# Designing a minibinder against CheW

The target was the CheW protein from Spirochaetales.

Target sequence: MAEQYLTFDIQNERYGILVSQVEVVLEMLPITRVPNSAPSILGVINHRGSVVPVLDLRPIFGITVQDTIMGTSIIIAEMKYANEEVPLGILADQVYEVISIPDEDIEAQPSIGKTIKESFISGIAKVQDQFVILFSLERILNVILKDQLILK

Starting minibinder: MEEEAEELAKEFLEELKKSLEELGEEPDLSEEEFSEALFQLLIIFAILARRFKKENGLSDEEHEKLIESILEKLKKFYKEFEELHEKRKRQ

Modelled complex:
Amino acid sequence: MAEQYLTFDIQNERYGILVSQVEVVLEMLPITRVPNSAPSILGVINHRGSVVPVLDLRPIFGITVQDTIMGTSIIIAEMKYANEEVPLGILADQVYEVISIPDEDIEAQPSIGKTIKESFISGIAKVQDQFVILFSLERILNVILKDQLILK
Amino acid sequence: MEEEAEELAKEFLEELKKSLEELGEEPDLSEEEFSEALFQLLIIFAILARRFKKENGLSDEEHEKLIESILEKLKKFYKEFEELHEKRKRQ
Repeated sequence: MAEQYLTFDIQNERYGILVSQVEVVLEMLPITRVPNSAPSILGVINHRGSVVPVLDLRPIFGITVQDTIMGTSIIIAEMKYANEEVPLGILADQVYEVISIPDEDIEAQPSIGKTIKESFISGIAKVQDQFVILFSLERILNVILKDQLILK
Repeated sequence: MEEEAEELAKEFLEELKKSLEELGEEPDLSEEEFSEALFQLLIIFAILARRFKKENGLSDEEHEKLIESILEKLKKFYKEFEELHEKRKRQ
């Protein structure tokens, strides 16, 4: 069985998320910063009246962040939470074509020693001599929203 | 009406500020736990903003202007919130 992924680069690493969850890819726009949050949480944007939290994945993999705003894109994905669709933005340097990745080409990530940020990784695939790091957006919500102010 | 929408936006902002203040005053959070809770509040803000848009019948352009006003007010509040968080970090 194969799933389709939108692939993108962050510096020298290739990533993928399920294309079915992608709403739109935007050119970079101003982000309302959330100071002194985790390095991966940049803030929010206002996209057509929707508040979209924005993540920078580079700190998750120990990549030094220098110029996160210049020349990047924001991938807006949709996730389901509490019968609501929740938008989430992901910074990307370059967005590529959609590709199919067979399940047998995906290796599960190690679970031992995993940080909270690494819990978002659903697997690693090799595509044409290149590794692609796959994320599960649902895992972001499962880890972060464990004691929910809205759901009781 | 625009006046009614502004009052609802102010009430929404005050609830968000209150939640952030309660988070900043929690004495036992690690930096990681604080960041996770802060991200949770951002997700809840996104959900509430979408419900507000659906419930009030504003055009996309009108709602976008309202959200931008809220975000500008939050920038000012975040400076105060960050000072509280830095103080707690020394504990």

Every structure and effect on binding described here came from computation rather than experiment.

## The two contact helices

Together, L38M and I67V made predicted binding weaker. Binder L38, on helix 2, had rested against target V34 and S37, and I67, on helix 3, against target N46, G49 and V51. The mutant could not be placed reliably on the target. Methionine is more flexible than leucine and valine is shorter than isoleucine, so either could have loosened the fit.

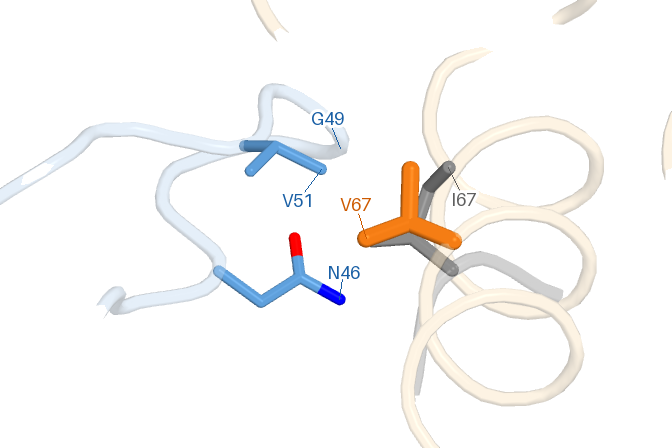
I67V near target N46, G49 and V51, with the old side chain gray, the new one orange and target residues blue. Throughout, dashed lines are the polar contacts of just the one model drawn; the discussion ignores those that don't recur across predictions.

The next mutant combined A37G and H63N, and its predicted binding was far stronger, making it the new baseline. Binder position 37 had no lasting target contact, and position 63 only grazed target G49, before and after. Elsewhere, binder R50 and K54 gained salt bridges to target E85 and D60 met target R48, while Q40 and I43 lost contact with target L145 and L141, respectively. The smaller side chains may have let the helices settle differently, but neither mutation could be credited alone.

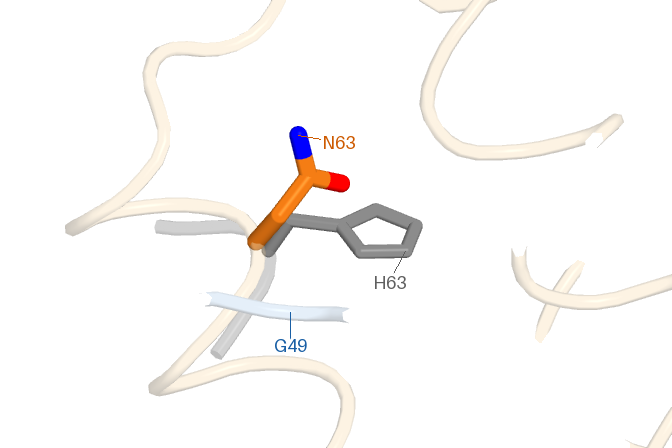
H63N beside target G49.

In terms of predicted binding, E32W with I44F was a large step backward. Binder E32 had no steady partner, whereas I44 lay against target L149 and L151. No dependable complex emerged, perhaps because a rigid aromatic ring did not fit against those leucines.

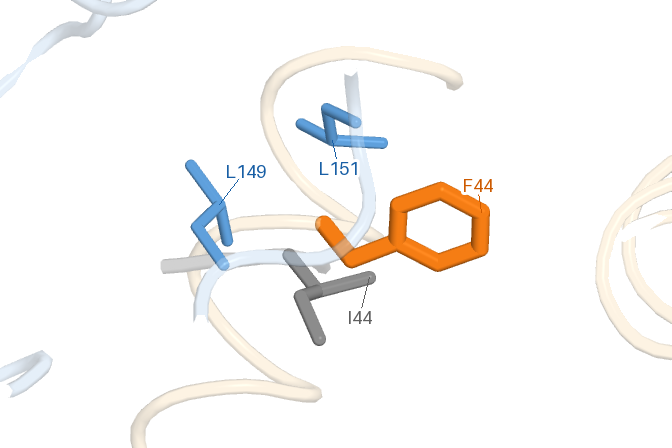
I44F with target L149 and L151.

## Around target N46, R48 and V51

K53R with E68Q amounted to a major downgrade in modelled binding. Binder K53 had hydrogen-bonded to the backbone of target R48, and E68 to target N46. Both replacements can form hydrogen bonds, yet the mutant's placement was uncertain. The shape or charge of the original groups may have mattered.

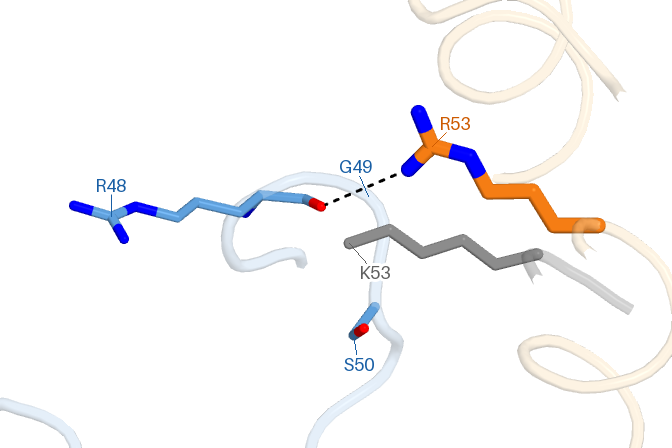
K53R near target R48, G49 and S50.

With F45M and D60S, predicted binding came out far weaker than the baseline's. Binder F45 had pressed against target V51, which methionine only brushed, and serine lost D60's contact with target R48. Binder A49 also left V51, and R50 lost salt bridges to target E23 and E85. New hydrogen bonds from binder N63 and E64 apparently did not compensate.

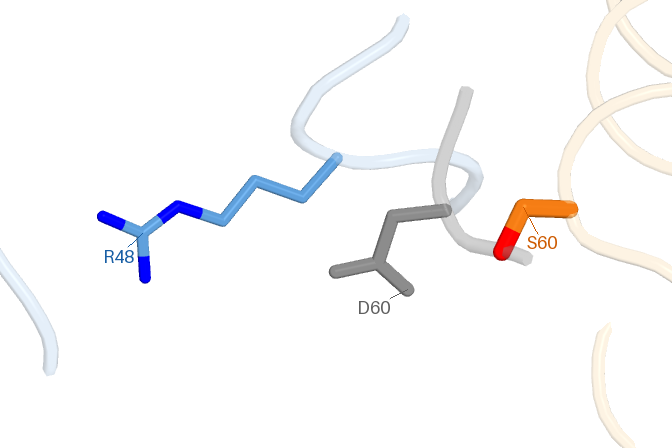
D60S beside target R48.

Pairing F45M with K75L also made predicted binding much weaker. Binder F45 had covered target V51 and K75 had leaned on target T32, but the mutant had no trustworthy pose. Methionine at 45 was common to both setbacks, which cast suspicion on it without isolating it.

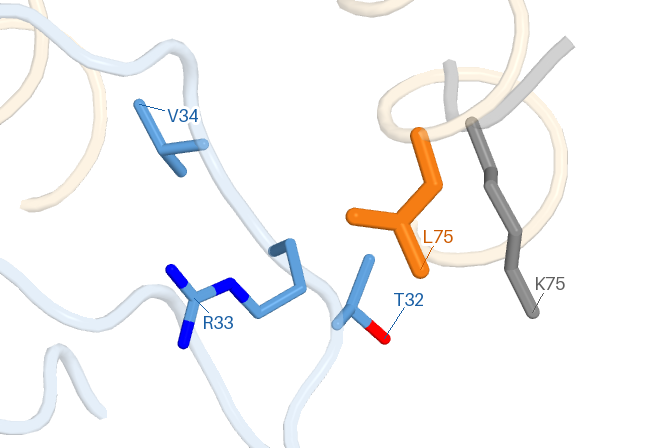
K75L, overlaid on the earlier design's pose, near target T32, R33 and V34.

The mutant carrying R51T and I67V was predicted to bind far more weakly than the baseline. Threonine could not preserve binder R51's salt bridge to target E84, and valine again shortened the side chain facing target N46, G49 and V51. The binding arrangement was unresolved, and either loss could have been responsible.

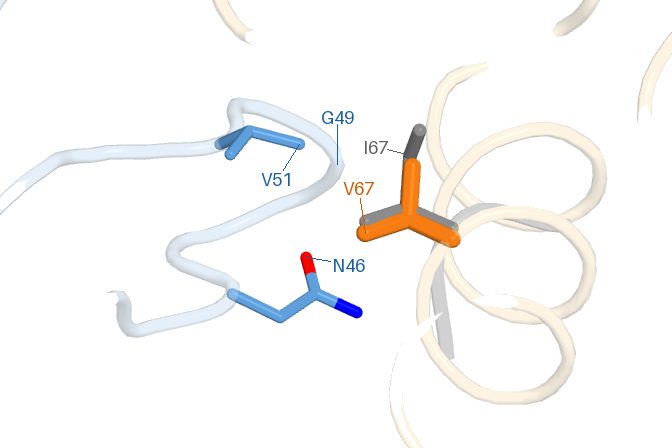
I67V facing target N46, G49 and V51.

## The hydrophobic patch at target V44 and V51

For modelled binding, F45L with L71V was a large step down. Binder F45 and L71 had touched target V51 and V44, respectively. Both side chains shrank, possibly leaving this patch poorly covered, and no reliable pose was found.

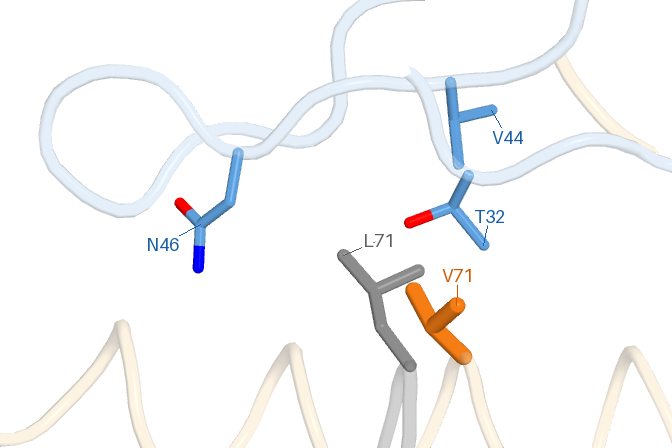
L71V near target T32, V44 and N46.

The combination of L41I and F45L was roughly neutral for predicted binding, and the baseline was kept. Leucine at binder position 45 still reached target V51, although I41 lost L41's contact with target L151, and the salt bridges to target E85 disappeared. An aromatic ring at 45 thus seemed dispensable, pointing to L71V as the likelier problem in the previous mutant.

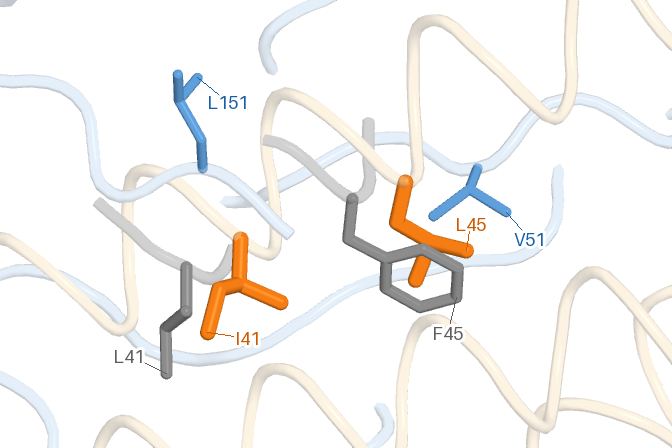
F45L and L41I with target V51 and L151.

With E2S and L71I, computed binding came out far weaker. Binder position 2, on helix 1, had no steady target contact in either form. Isoleucine at 71 met target T32 and N46 instead of V44, while binder A49 lost target V51 and R50 lost target E23, despite some gains elsewhere. Like valine, isoleucine branches next to the backbone, a shape that may suit this position less well than leucine's.

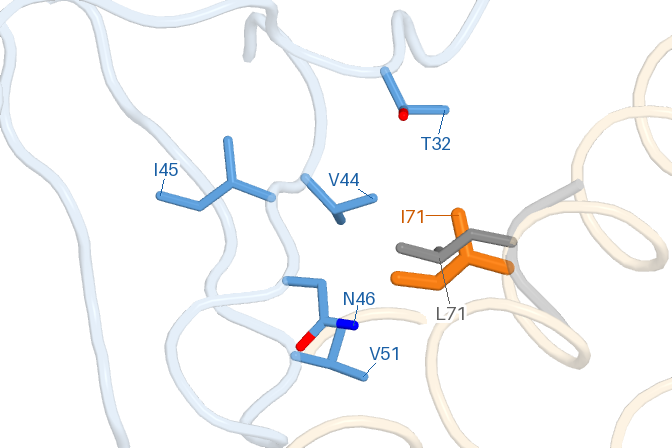
L71I among target T32, V44, I45, N46 and V51.

## The target's C-terminal segment and neighboring surface

E36Y with Q40M made predicted binding much weaker. Binder E36 had formed a salt bridge with target K146, and Q40 a hydrogen bond to the backbone of target I144. The replacements removed the negative charge and the amide, plausibly explaining why the mutant lacked a well-defined pose.

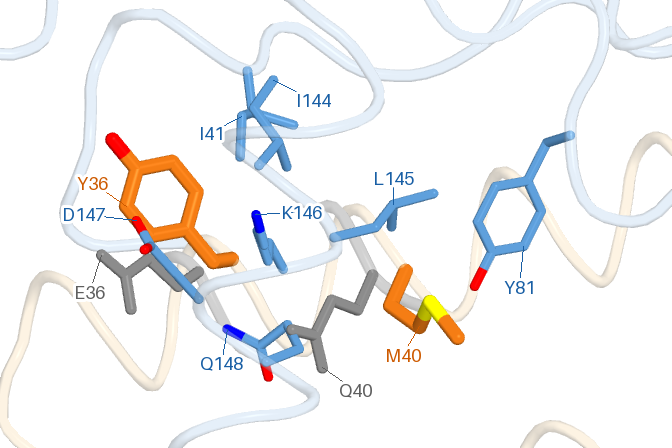
Q40M and E36Y near target Y81, I144, L145 and K146.

Next came S19W with K53N, whose predicted binding fell far below the baseline's. Binder S19 had just skimmed target L151, and K53 had reached the backbone of target R48. The complex could not be modelled with confidence. Tryptophan may have been too bulky, or asparagine too short to keep the hydrogen bond.

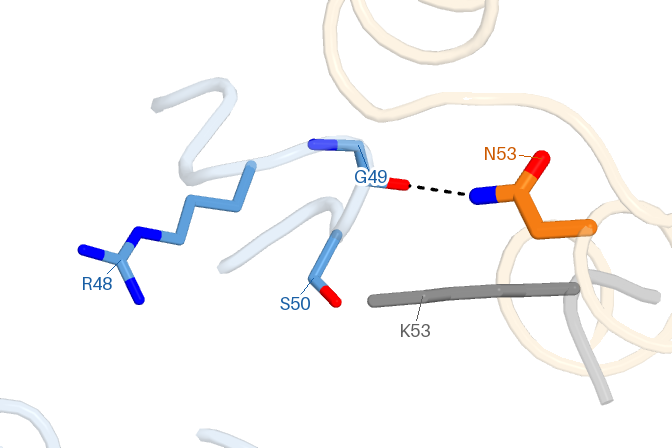
K53N near target R48, G49 and S50.

I43F with I67T was a large step backward in expected binding. Binder I43 had sat against target V86 and L145, where a ring might have been cramped. Threonine at 67 put a smaller, polar group opposite target N46, G49 and V51. With no reliable pose, these effects could not be separated.

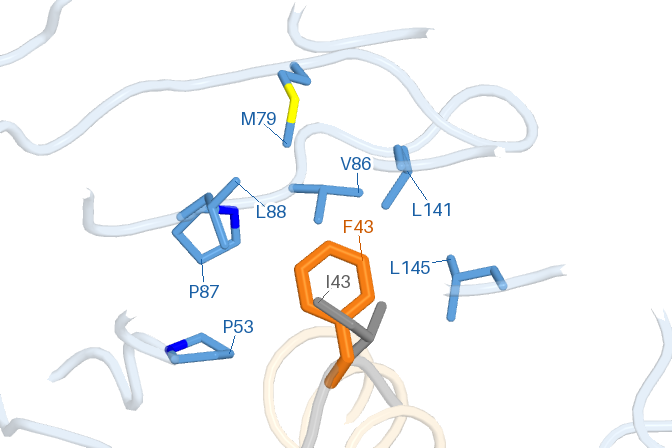
I43F among target P53, V86, L141 and L145.

I44F with A46W was a severe downgrade to predicted binding. Binder I44 had adjoined target L149 and L151, and the small A46 had nestled against target P53 and P87. The mutant found no convincing placement, consistent with aromatic side chains crowding a close fit.

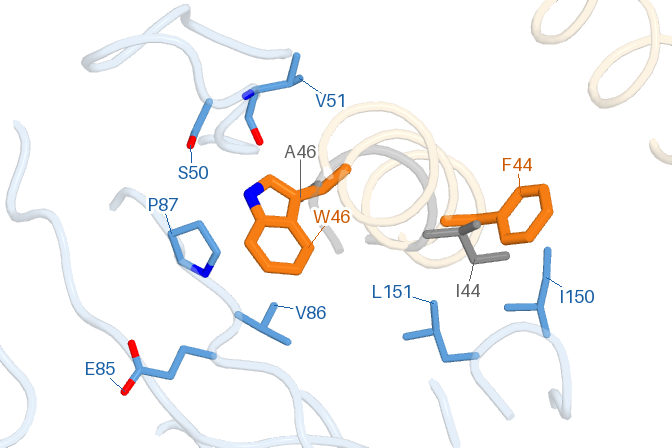
A46W and I44F near target V51, P87, I150 and L151.

With S19N and I43L, predicted binding came out stronger, and this mutant became the baseline. Binder position 19 still only skimmed target L151, but position 43 traded target V86 and L145 for Y81 and L141. Binder F39 picked up L145, Q40 reached L151, and E32 formed a salt bridge with target K146. Meanwhile, I44 lost target L149, and R50 lost target E23 and S50. Leucine's different branching may have improved the hydrophobic fit, though S19N could also have contributed.

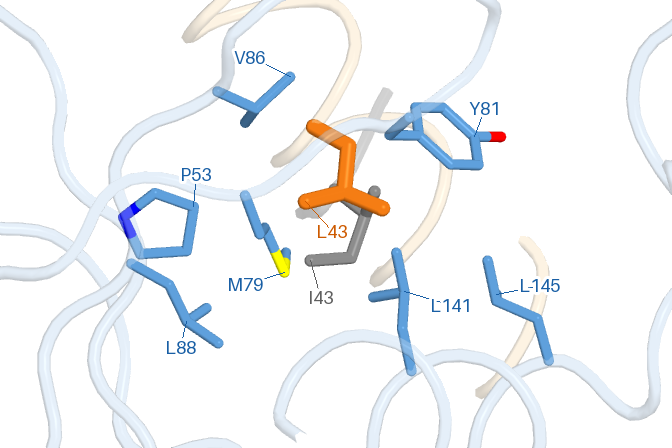
I43L among target Y81, V86, L141 and L145.

L23F with E36W made predicted binding far weaker than this new baseline's. Binder position 23 shifted from target L151 to I150. Tryptophan at 36 touched target S40, I41, L55, I60, I144 and L145, but the salt bridges from binder E36 and E32 to target K146 were gone. As with E36Y, the result suggested that aromatic bulk was a poor exchange for this charge.

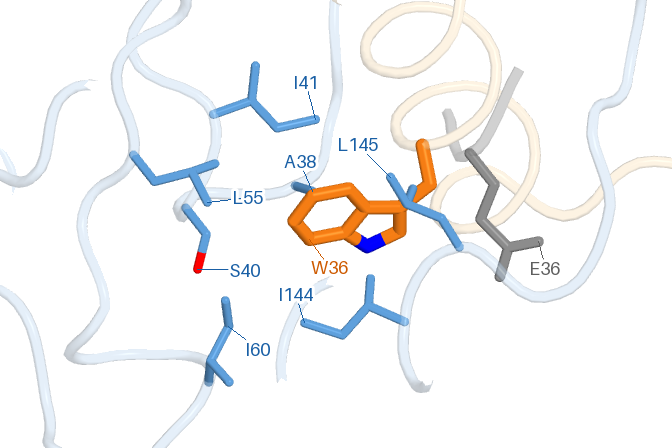
E36W near target I41, L55, I60, I144 and L145.

## The complete interface

The best design carried S19N, A37G, I43L and H63N. It had a confidently modelled interface and was predicted to bind far more strongly than the starting minibinder.

Final sequence: MEEEAEELAKEFLEELKKNLEELGEEPDLSEEEFSEGLFQLLLIFAILARRFKKENGLSDEENEKLIESILEKLKKFYKEFEELHEKRKRQ

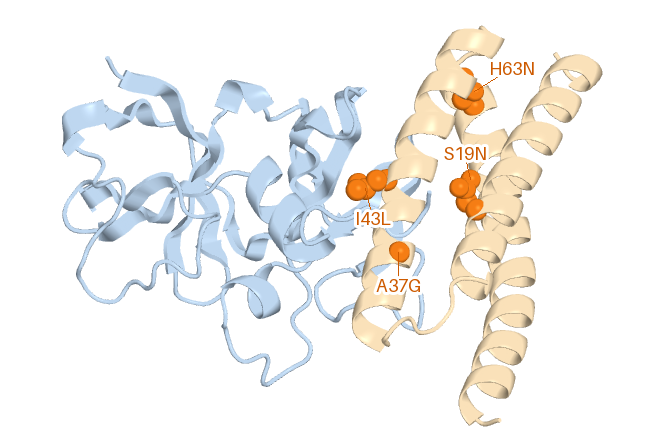
The final complex, with the target pale blue, the binder pale orange and side chains that differ from the start as orange spheres.

The predictions favored a closely fitted hydrophobic core on binder helix 2. L38 and L42 covered target V34, F39 and L43 met the surface around target L141, and the small A46 fitted against target P53 and P87. Target V51 was covered by I67 and by position 45, where phenylalanine or leucine appeared acceptable.

Around that core, the favored design paired binder E32 and E36 with target K146, R50 with target E78, and R51 with target E84. Binder Q40 and K53 hydrogen-bonded to the target backbone, and E68 to target N46.

Because mutations came in pairs, the warnings apply to single positions only tentatively. The predictions disfavored aromatic side chains at binder positions 36, 43, 44 and 46, methionine at 45, smaller residues at 67, valine or isoleucine at 71, and the replacements tried for K53. Overall, they favored modest changes of shape that preserved the core and its polar rim over added bulk.